A single glutamate, set in a loop, lies at the centre of this binding site on the glycosyltransferase subfamily 4-like N-terminal domain-containing protein of Pyrococcus furiosus. The binder is a nanobody. All structures and outcomes here are computed predictions, not measurements.

Target sequence: MDLAILSSYGLNSDGGGVKVYTQNLVKALQKRGIRLFLLIRKGEPTEVEEKLSKNQVFYVIKATRRLNKLKPKFVLSQGGWFTVIPTMIYKMLHPKAKIIHLYHTHCDPPKSVKQKIARNPSSHHL

Starting nanobody: QVQLQESGGGLVQAGGSLRLSCAASGNISSKDAYGWYRQAPGKEREFVAAINYDGYGRYADSVKGRFTISRDNAKNTVYLQMNSLKPEDTAVYYCASGAGSYWGQGTQVTVSS

Folding the sequences together gives this model.
Amino acid sequence: MDLAILSSYGLNSDGGGVKVYTQNLVKALQKRGIRLFLLIRKGEPTEVEEKLSKNQVFYVIKATRRLNKLKPKFVLSQGGWFTVIPTMIYKMLHPKAKIIHLYHTHCDPPKSVKQKIARNPSSHHL
Amino acid sequence: QVQLQESGGGLVQAGGSLRLSCAASGNISSKDAYGWYRQAPGKEREFVAAINYDGYGRYADSVKGRFTISRDNAKNTVYLQMNSLKPEDTAVYYCASGAGSYWGQGTQVTVSS
């Protein structure tokens, strides 16, 4: 398993820029042969999507269990705290895993001037 | 290109069993994810079962405990074992892969009372 995506919505959701980003990302990654799986709160399940729970607390519990079984090399958290918590628990249990967090609003400002100066300013997020 | 061909459909009495097959061809990895879907006349297509890249199976609630999905990587084939069939299982069954990019033509399953 290469990539697990934690999200509120899956590939078959109507409308919204967040849904369009997810659809385009998944199509591009699959064309590159990336084995991916989505753990979603809402929408219909598919061969690459599992609906865990509409309830955010139950989603955290189920996503934590599912990540430990899937053992992805990469985890993309796409949403609020309910996607971040299972991702961070998984990272603690699997330190070699790589974590990517996407925001669907404007890019967050740099956390400090020192950090901003030390980094290339090219990191603009969805 | 991925091509998917379903087989194994037919007429069966309630309580009976059928085994559906989905043969994949083209440049298909034996590790691809596959799904089974069904569509009854006048109804929307619905998810039935899926098998993940590592053989992990998932099921719709309506078929849990009765249906089993499996794969034979040597034959590049995915199976749906359907036990304890009910009249409401009557539908055209479709195999799919590639996150909905590839679909088979479907195989009819008819369960008589």
């Amino acid at each position: 398993m290469d990539l697990a995506i934690l999200s509120s919505y899956g590939l078959n959701s109507d409308g919204g820029g967040v849904k369009v980003y997810t659809q385009n990302l998944v199509k591009a990654l699959q064309k590159r042969g990336i084995r991916l799986f989505l753990l979603i709160r809402k929408g219909e399940p598919t061969e690459v999507e599992e609906k865990l729970s509409k309830n955010q607390v139950f989603y955290v519990i189920k996503a934590t269990r599912r990540l430990n079984k899937l053992k992805p090399k990469f985890v993309l958290s796409q949403g609020g705290w309910f996607t971040v918590i299972p991702t961070m628990i998984y990272k603690m249990l699997h330190p070699k895993a790589k974590i990517i967090h996407l925001y669907h609003t404007h890019c967050d400002p740099p956390k400090s001037v020192k950090q901003k100066i030390a980094r290339n300013p090219s990191s603009h997020h969805l | 290109q991925v091509q998917l061909q379903e087989s194994g459909g037919g007429l069966v009495q309630a309580g009976g069993s059928l085994r559906l097959s989905c043969a994949a061809s083209g440049n298909i990895s034996s590790k691809d994810a596959y799904g089974w879907y069904r569509q009854a006349p006048g109804k929307e297509r619905e998810f039935v079962a899926a098998i993940n890249y590592d053989g992990y199976g998932r099921y719709a609630d309506s078929v849990k405990g009765r249906f089993t999905i499996s794969r034979d990587n040597a034959k590049n084939t995915v199976y749906l074992q359907m036990n304890s069939l009910k009249p409401e299982d009557t539908a055209v069954y479709y195999c799919a892969s590639g996150a909905g990019s590839y679909w088979g033509q479907g195989t009819q399953v008819t369960v008589s009372s």

Numbering runs sequentially along each chain, with no antibody scheme. That glutamate, target Glu47, initially contacts binder Ala33 in CDR1, Tyr37 in the framework, Ala50 and Arg58 in CDR2, and the backbone of Ala99 and Gly100 in CDR3. Each mutant alters the nanobody, building on the best design so far.

## Positions 34 and 100

What does Tyr34Phe + Gly100Asn do? It is predicted to be harmless but no improvement, so the starting design stays. Residue 34 only grazes target Glu47 with either ring. Asn100 keeps the backbone hydrogen bond to Glu47 and adds one through its side chain, without evident benefit.

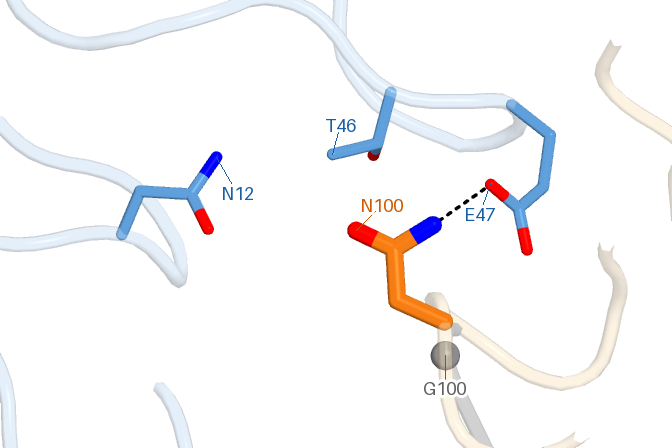
Gly100Asn near target Asn12, Thr46 and Glu47, with the old residue gray, the new orange and the target's blue. These views use one predicted model apiece and draw its polar contacts as dashes; a bond that most other predictions lack is treated as absent in the text.

## Positions 35 and 98

Does Gly35Arg + Gly98Arg suit this site? It is predicted to diminish binding greatly and is dropped. Both glycines lay at the edge of target Glu47, and the mutant cannot be placed reliably. Despite the complementary charge, at least one arginine may lack room.

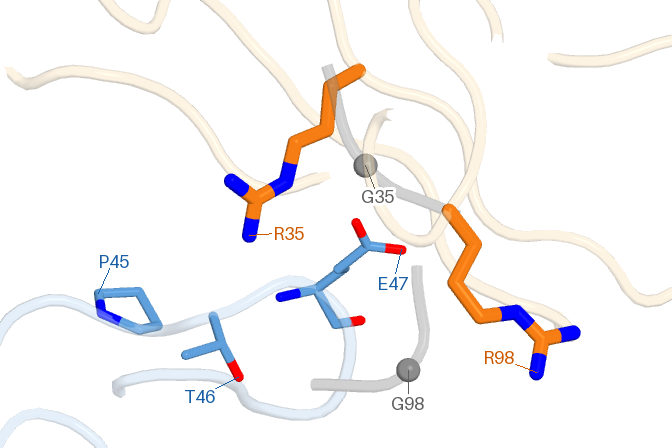
Gly35Arg + Gly98Arg beside target Pro45, Thr46 and Glu47.

## Positions 35 and 100

How about Gly35Ser + Gly100Glu? The calculation strongly disfavors it, and the starting design remains. Gly100 bonded to target Glu47 through its backbone, so a glutamate here might be repelled, though the mutant's binding geometry is too uncertain to tell.

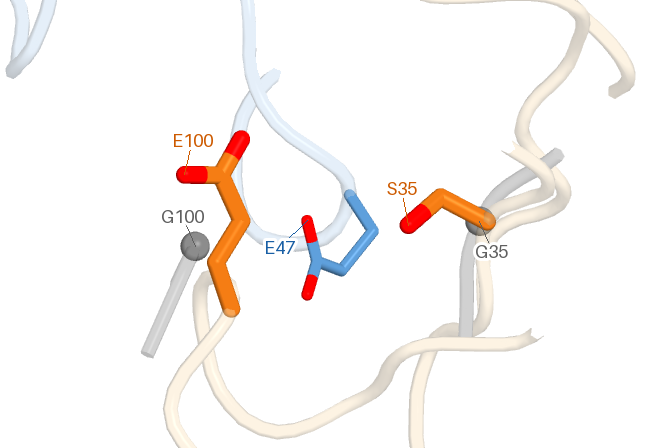
Gly35Ser + Gly100Glu around target Glu47.

## Positions 56 and 58

Can histidines serve in Tyr56His + Arg58His? They are expected to reduce affinity and are not kept. Tyr56 rested against target Arg66, while Arg58 hydrogen-bonded to the target backbone at Thr46, Glu47 and Glu49. Histidine may be too short to do likewise, but no dependable model shows this.

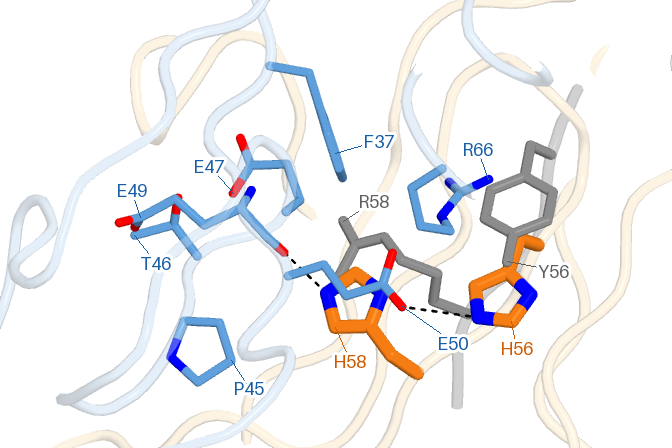
Tyr56His + Arg58His with target Phe37, Arg66 and the region around Glu47.

## Positions 35 and 97

What follows from Gly35Leu + Ser97Arg? This pair is predicted to be very damaging and is discarded. Both original residues only brushed target Glu47, and the mutant has no clear placement. Every replacement of Gly35 has fared badly, suggesting a need for glycine, although each came with another mutation.

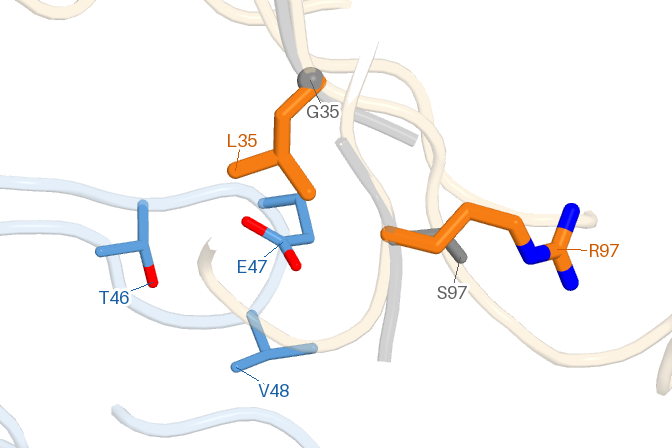
Gly35Leu + Ser97Arg, overlaid on the earlier design's pose, near target Thr46, Glu47 and Val48.

## Positions 98 and 101

Would Gly98Arg + Ser101Arg help? It is predicted to boost binding and becomes the best design so far. The old residues made little contact. Now Arg98 lies against target Gln30 and bonds to Glu47 through its backbone, while Arg101 meets target Lys27 and hydrogen-bonds to Gln30. Reaching this helix with long polar side chains apparently outweighs losses elsewhere, including binder Tyr37's bond to the Glu47 side chain.

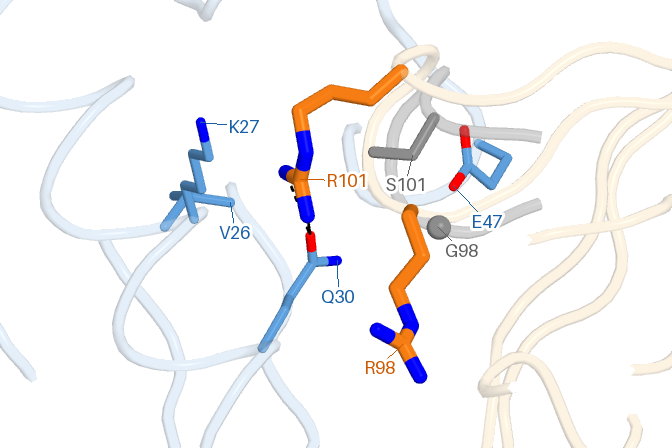
Gly98Arg + Ser101Arg with target Val26, Lys27, Gln30 and Glu47.

## Positions 52 and 100

How does Asn52Leu + Gly100Arg fare? It is expected to enhance affinity, and both mutations are carried forward. Leu52 keeps the contact with target Phe37, offering that ring a more hydrophobic partner. Arg100 retains the backbone bond to target Glu47, adding contact with Thr46 and a salt bridge to Glu44. Binder Lys31 also settles against target Gly33. Either mutation could account for the gain.

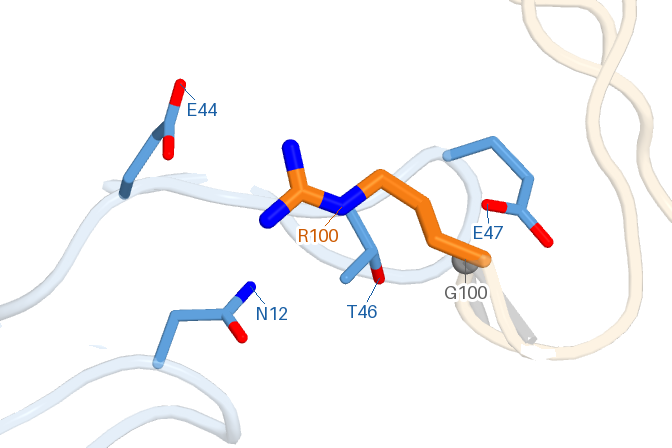
Gly100Arg with target Asn12, Glu44, Thr46 and Glu47.

## Positions 33 and 100

Is Ala33Ile + Arg100Lys a good trade? It is predicted to be harmful and is set aside. Ile33 presses on target Phe37, Glu47 and Val48, where alanine made scant contact. Lys100 still meets Thr46 and Glu47 but loses the Glu44 salt bridge. That loss, or crowding by isoleucine, may be the cost.

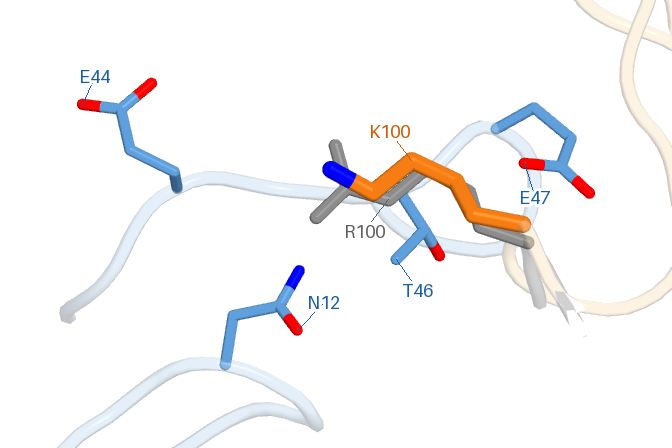
Arg100Lys near target Asn12, Glu44, Thr46 and Glu47.

## Positions 58 and 101

What happens with Arg58Trp + Arg101Gln? Affinity is expected to fall sharply, so both arginines stay. Trp58 spreads across target Phe37 and the Glu47 loop, but lacks arginine's bond to the Glu47 backbone. Gln101 lets go of target Lys27 and Gln30, and binder Lys31 and Tyr53 lose contacts too. Broader local packing seemingly cannot offset these losses.

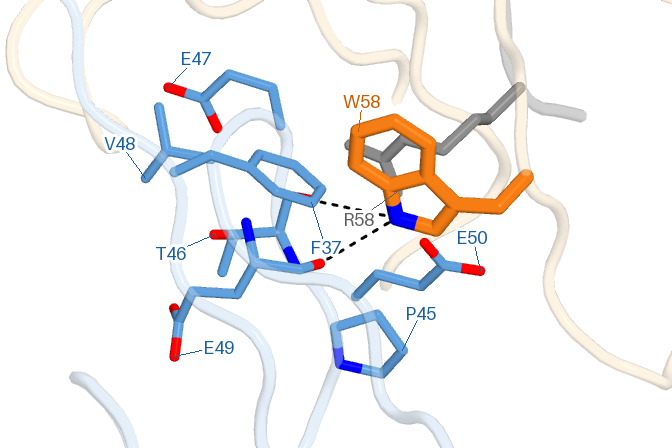
Arg58Trp beside target Phe37 and Pro45 through Glu50.

## Positions 34 and 99

Does the site welcome Tyr34Asp + Ala99Arg? The pair is heavily disfavored by the calculation and is dropped. Tyr34 hardly reached the target, whereas Ala99 sat against Thr46 and bonded to Glu47 through its backbone. With no trustworthy complex to inspect, crowding at 99 or a disturbed nanobody fold at 34 are only possibilities.

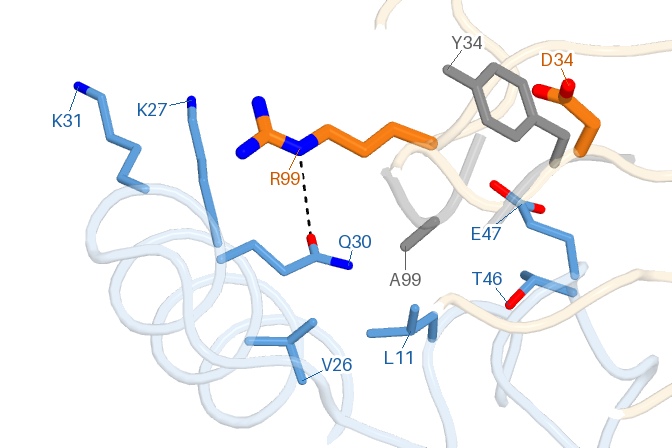
Tyr34Asp + Ala99Arg with target residues including Lys27, Gln30, Thr46 and Glu47.

## Positions 98 and 100

What if Arg98Gly + Arg100Gly restores the glycines? This is predicted to diminish binding severely, and the arginines are retained. The backbone bond from position 100 to target Glu47 survives, but the side-chain contacts with Gln30, Glu44 and Thr46 fade. Binder Arg101 also leaves the helix, suggesting that the CDR3 arginines position one another.

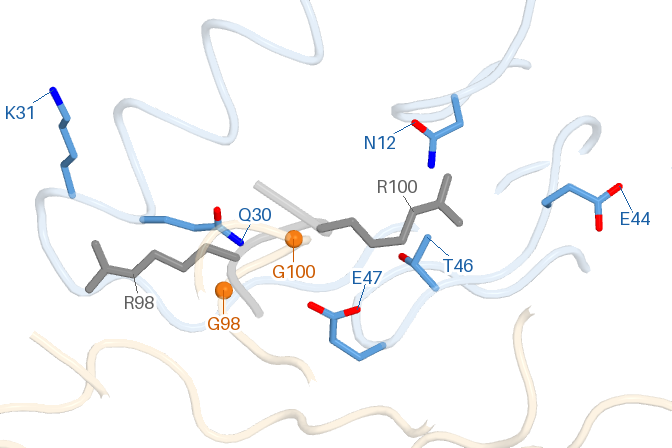
Arg98Gly + Arg100Gly near target Gln30, Glu44, Thr46 and Glu47.

## Positions 34 and 52

Is Tyr34Leu + Leu52Met an advance? It is expected to reduce affinity greatly and is not adopted. Residue 34 remains marginal to the interface, while Met52 keeps target Phe37 and adds Leu70. Elsewhere some contacts form and others vanish, including binder Tyr53's packing with target Met1. These mixed changes do not explain so large a drop.

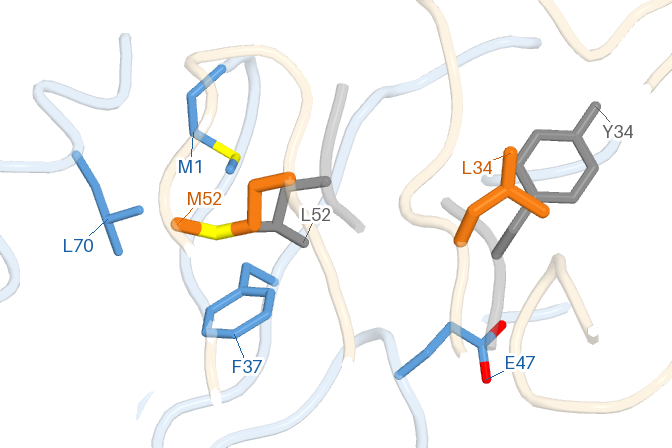
Tyr34Leu + Leu52Met with target Met1, Phe37, Glu47 and Leu70.

## Positions 50 and 98

Where does Ala50Tyr + Arg98Thr lead? It is predicted to be highly damaging, and neither mutation is kept. Ala50 sat against target Glu47, and Arg98 against Gln30. The mutant's placement is uncertain, but tyrosine may crowd the loop while threonine falls short of the helix.

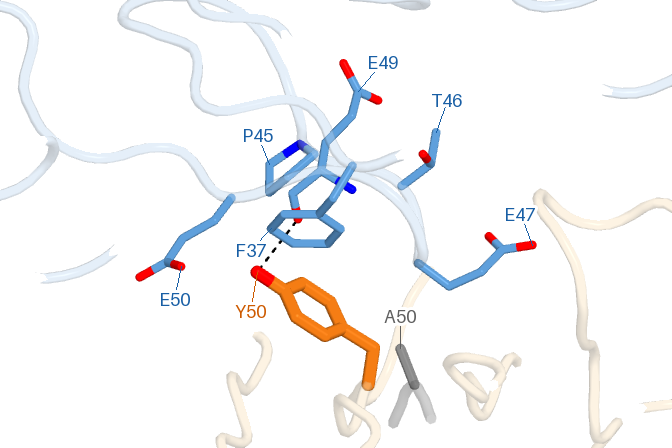
Ala50Tyr near target Phe37, Pro45, Thr46 and Glu47.

## Positions 31 and 50

And with a different partner, in Lys31Trp + Ala50Tyr? The calculation strongly disfavors this too, leaving the best design so far unchanged. Lys31 had touched target Gly33, and again no reliable complex emerges. The shared Tyr50 is the natural suspect, though it is never tested alone.

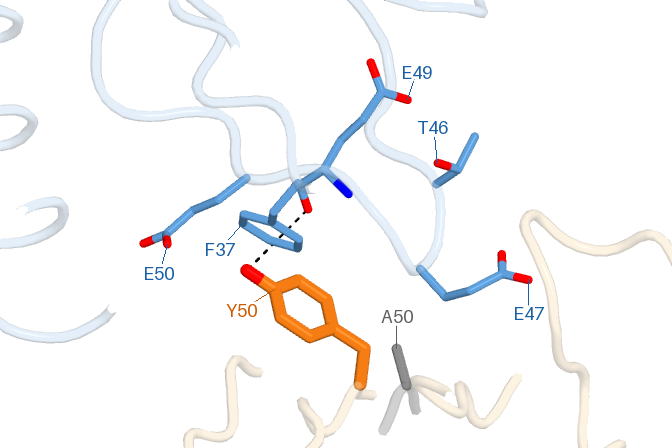
Ala50Tyr with target Phe37, Thr46, Glu47, Glu49 and Glu50.

## Positions 28 and 31

What comes of Ile28Thr + Lys31Ser? It is predicted to be advantageous and becomes the best design so far. Residue 28 makes no lasting contact in either form. Where lysine merely leaned on target Gly33, the small hydroxyl-bearing Ser31 hydrogen-bonds to its backbone and to Arg35, a plausible source of the gain. Binder Tyr37 regains its bond to the Glu47 side chain. Binder Tyr53 releases target Leu36, and Arg100 loses its Glu44 salt bridge, so neither contact appears essential.

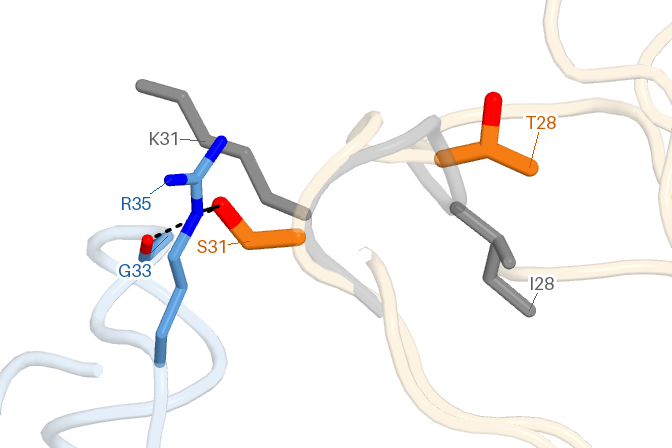
Ile28Thr + Lys31Ser with target Gly33 and Arg35.

## Positions 53 and 101

How is Tyr53Arg + Arg101Leu received? It is predicted to be very harmful and is rejected. Tyr53 lay against target Met1 and Arg35, whereas Arg53 brings a positive charge close to Arg35, probably causing repulsion. Leu101 gives up target Lys27 and Gln30, and binder Ser31 loses its bond to Gly33. New contacts elsewhere apparently do not compensate.

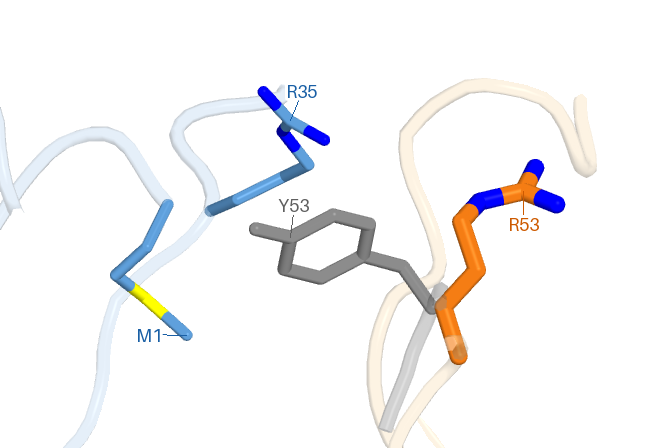
Tyr53Arg beside target Met1 and Arg35.

## The resulting design

The best design overall carries Ile28Thr + Lys31Ser + Asn52Leu + Gly98Arg + Gly100Arg + Ser101Arg and is predicted to bind far better than the start.

Final sequence: QVQLQESGGGLVQAGGSLRLSCAASGNTSSSDAYGWYRQAPGKEREFVAAILYDGYGRYADSVKGRFTISRDNAKNTVYLQMNSLKPEDTAVYYCASRARRYWGQGTQVTVSS

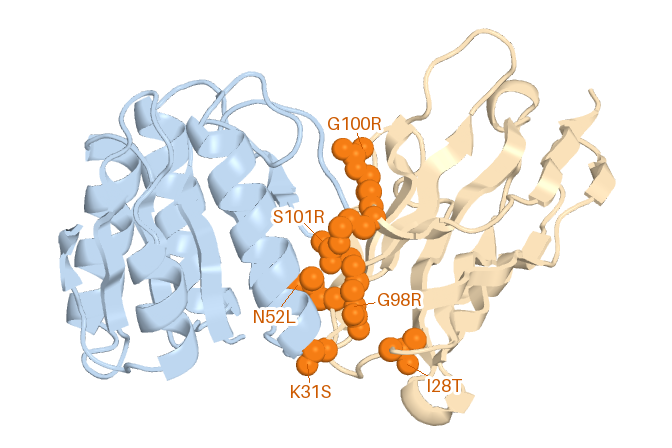
The whole final complex, with the target pale blue, the binder pale orange and side chains that differ from the start as orange spheres.

The predictions favor a binder that surrounds target Glu47 and its loop with hydrogen bonds from Tyr37, Arg58 and the backbone of residues 98 to 100, supported by packing from binder Ala33, Phe47 and Ala50. They favor long arginines at 98 and 101 to reach the target helix at Lys27 and Gln30, and another at 100 against target Thr46. Elsewhere they prefer a small hydrogen-bonding residue at 31 and tyrosine at 53 beside target Arg35, with leucine at 52 against target Phe37.

Because mutations came in pairs, each single-position preference is an inference. With that caution, the predictions argue against replacing binder Gly35 or Arg58, enlarging the alanines at 33, 50 and 99, removing the aromatic ring at 34, or shortening the CDR3 arginines. They also disfavor pairing like charges, whether an acid at 100 near target Glu47 or an arginine at 53 near target Arg35.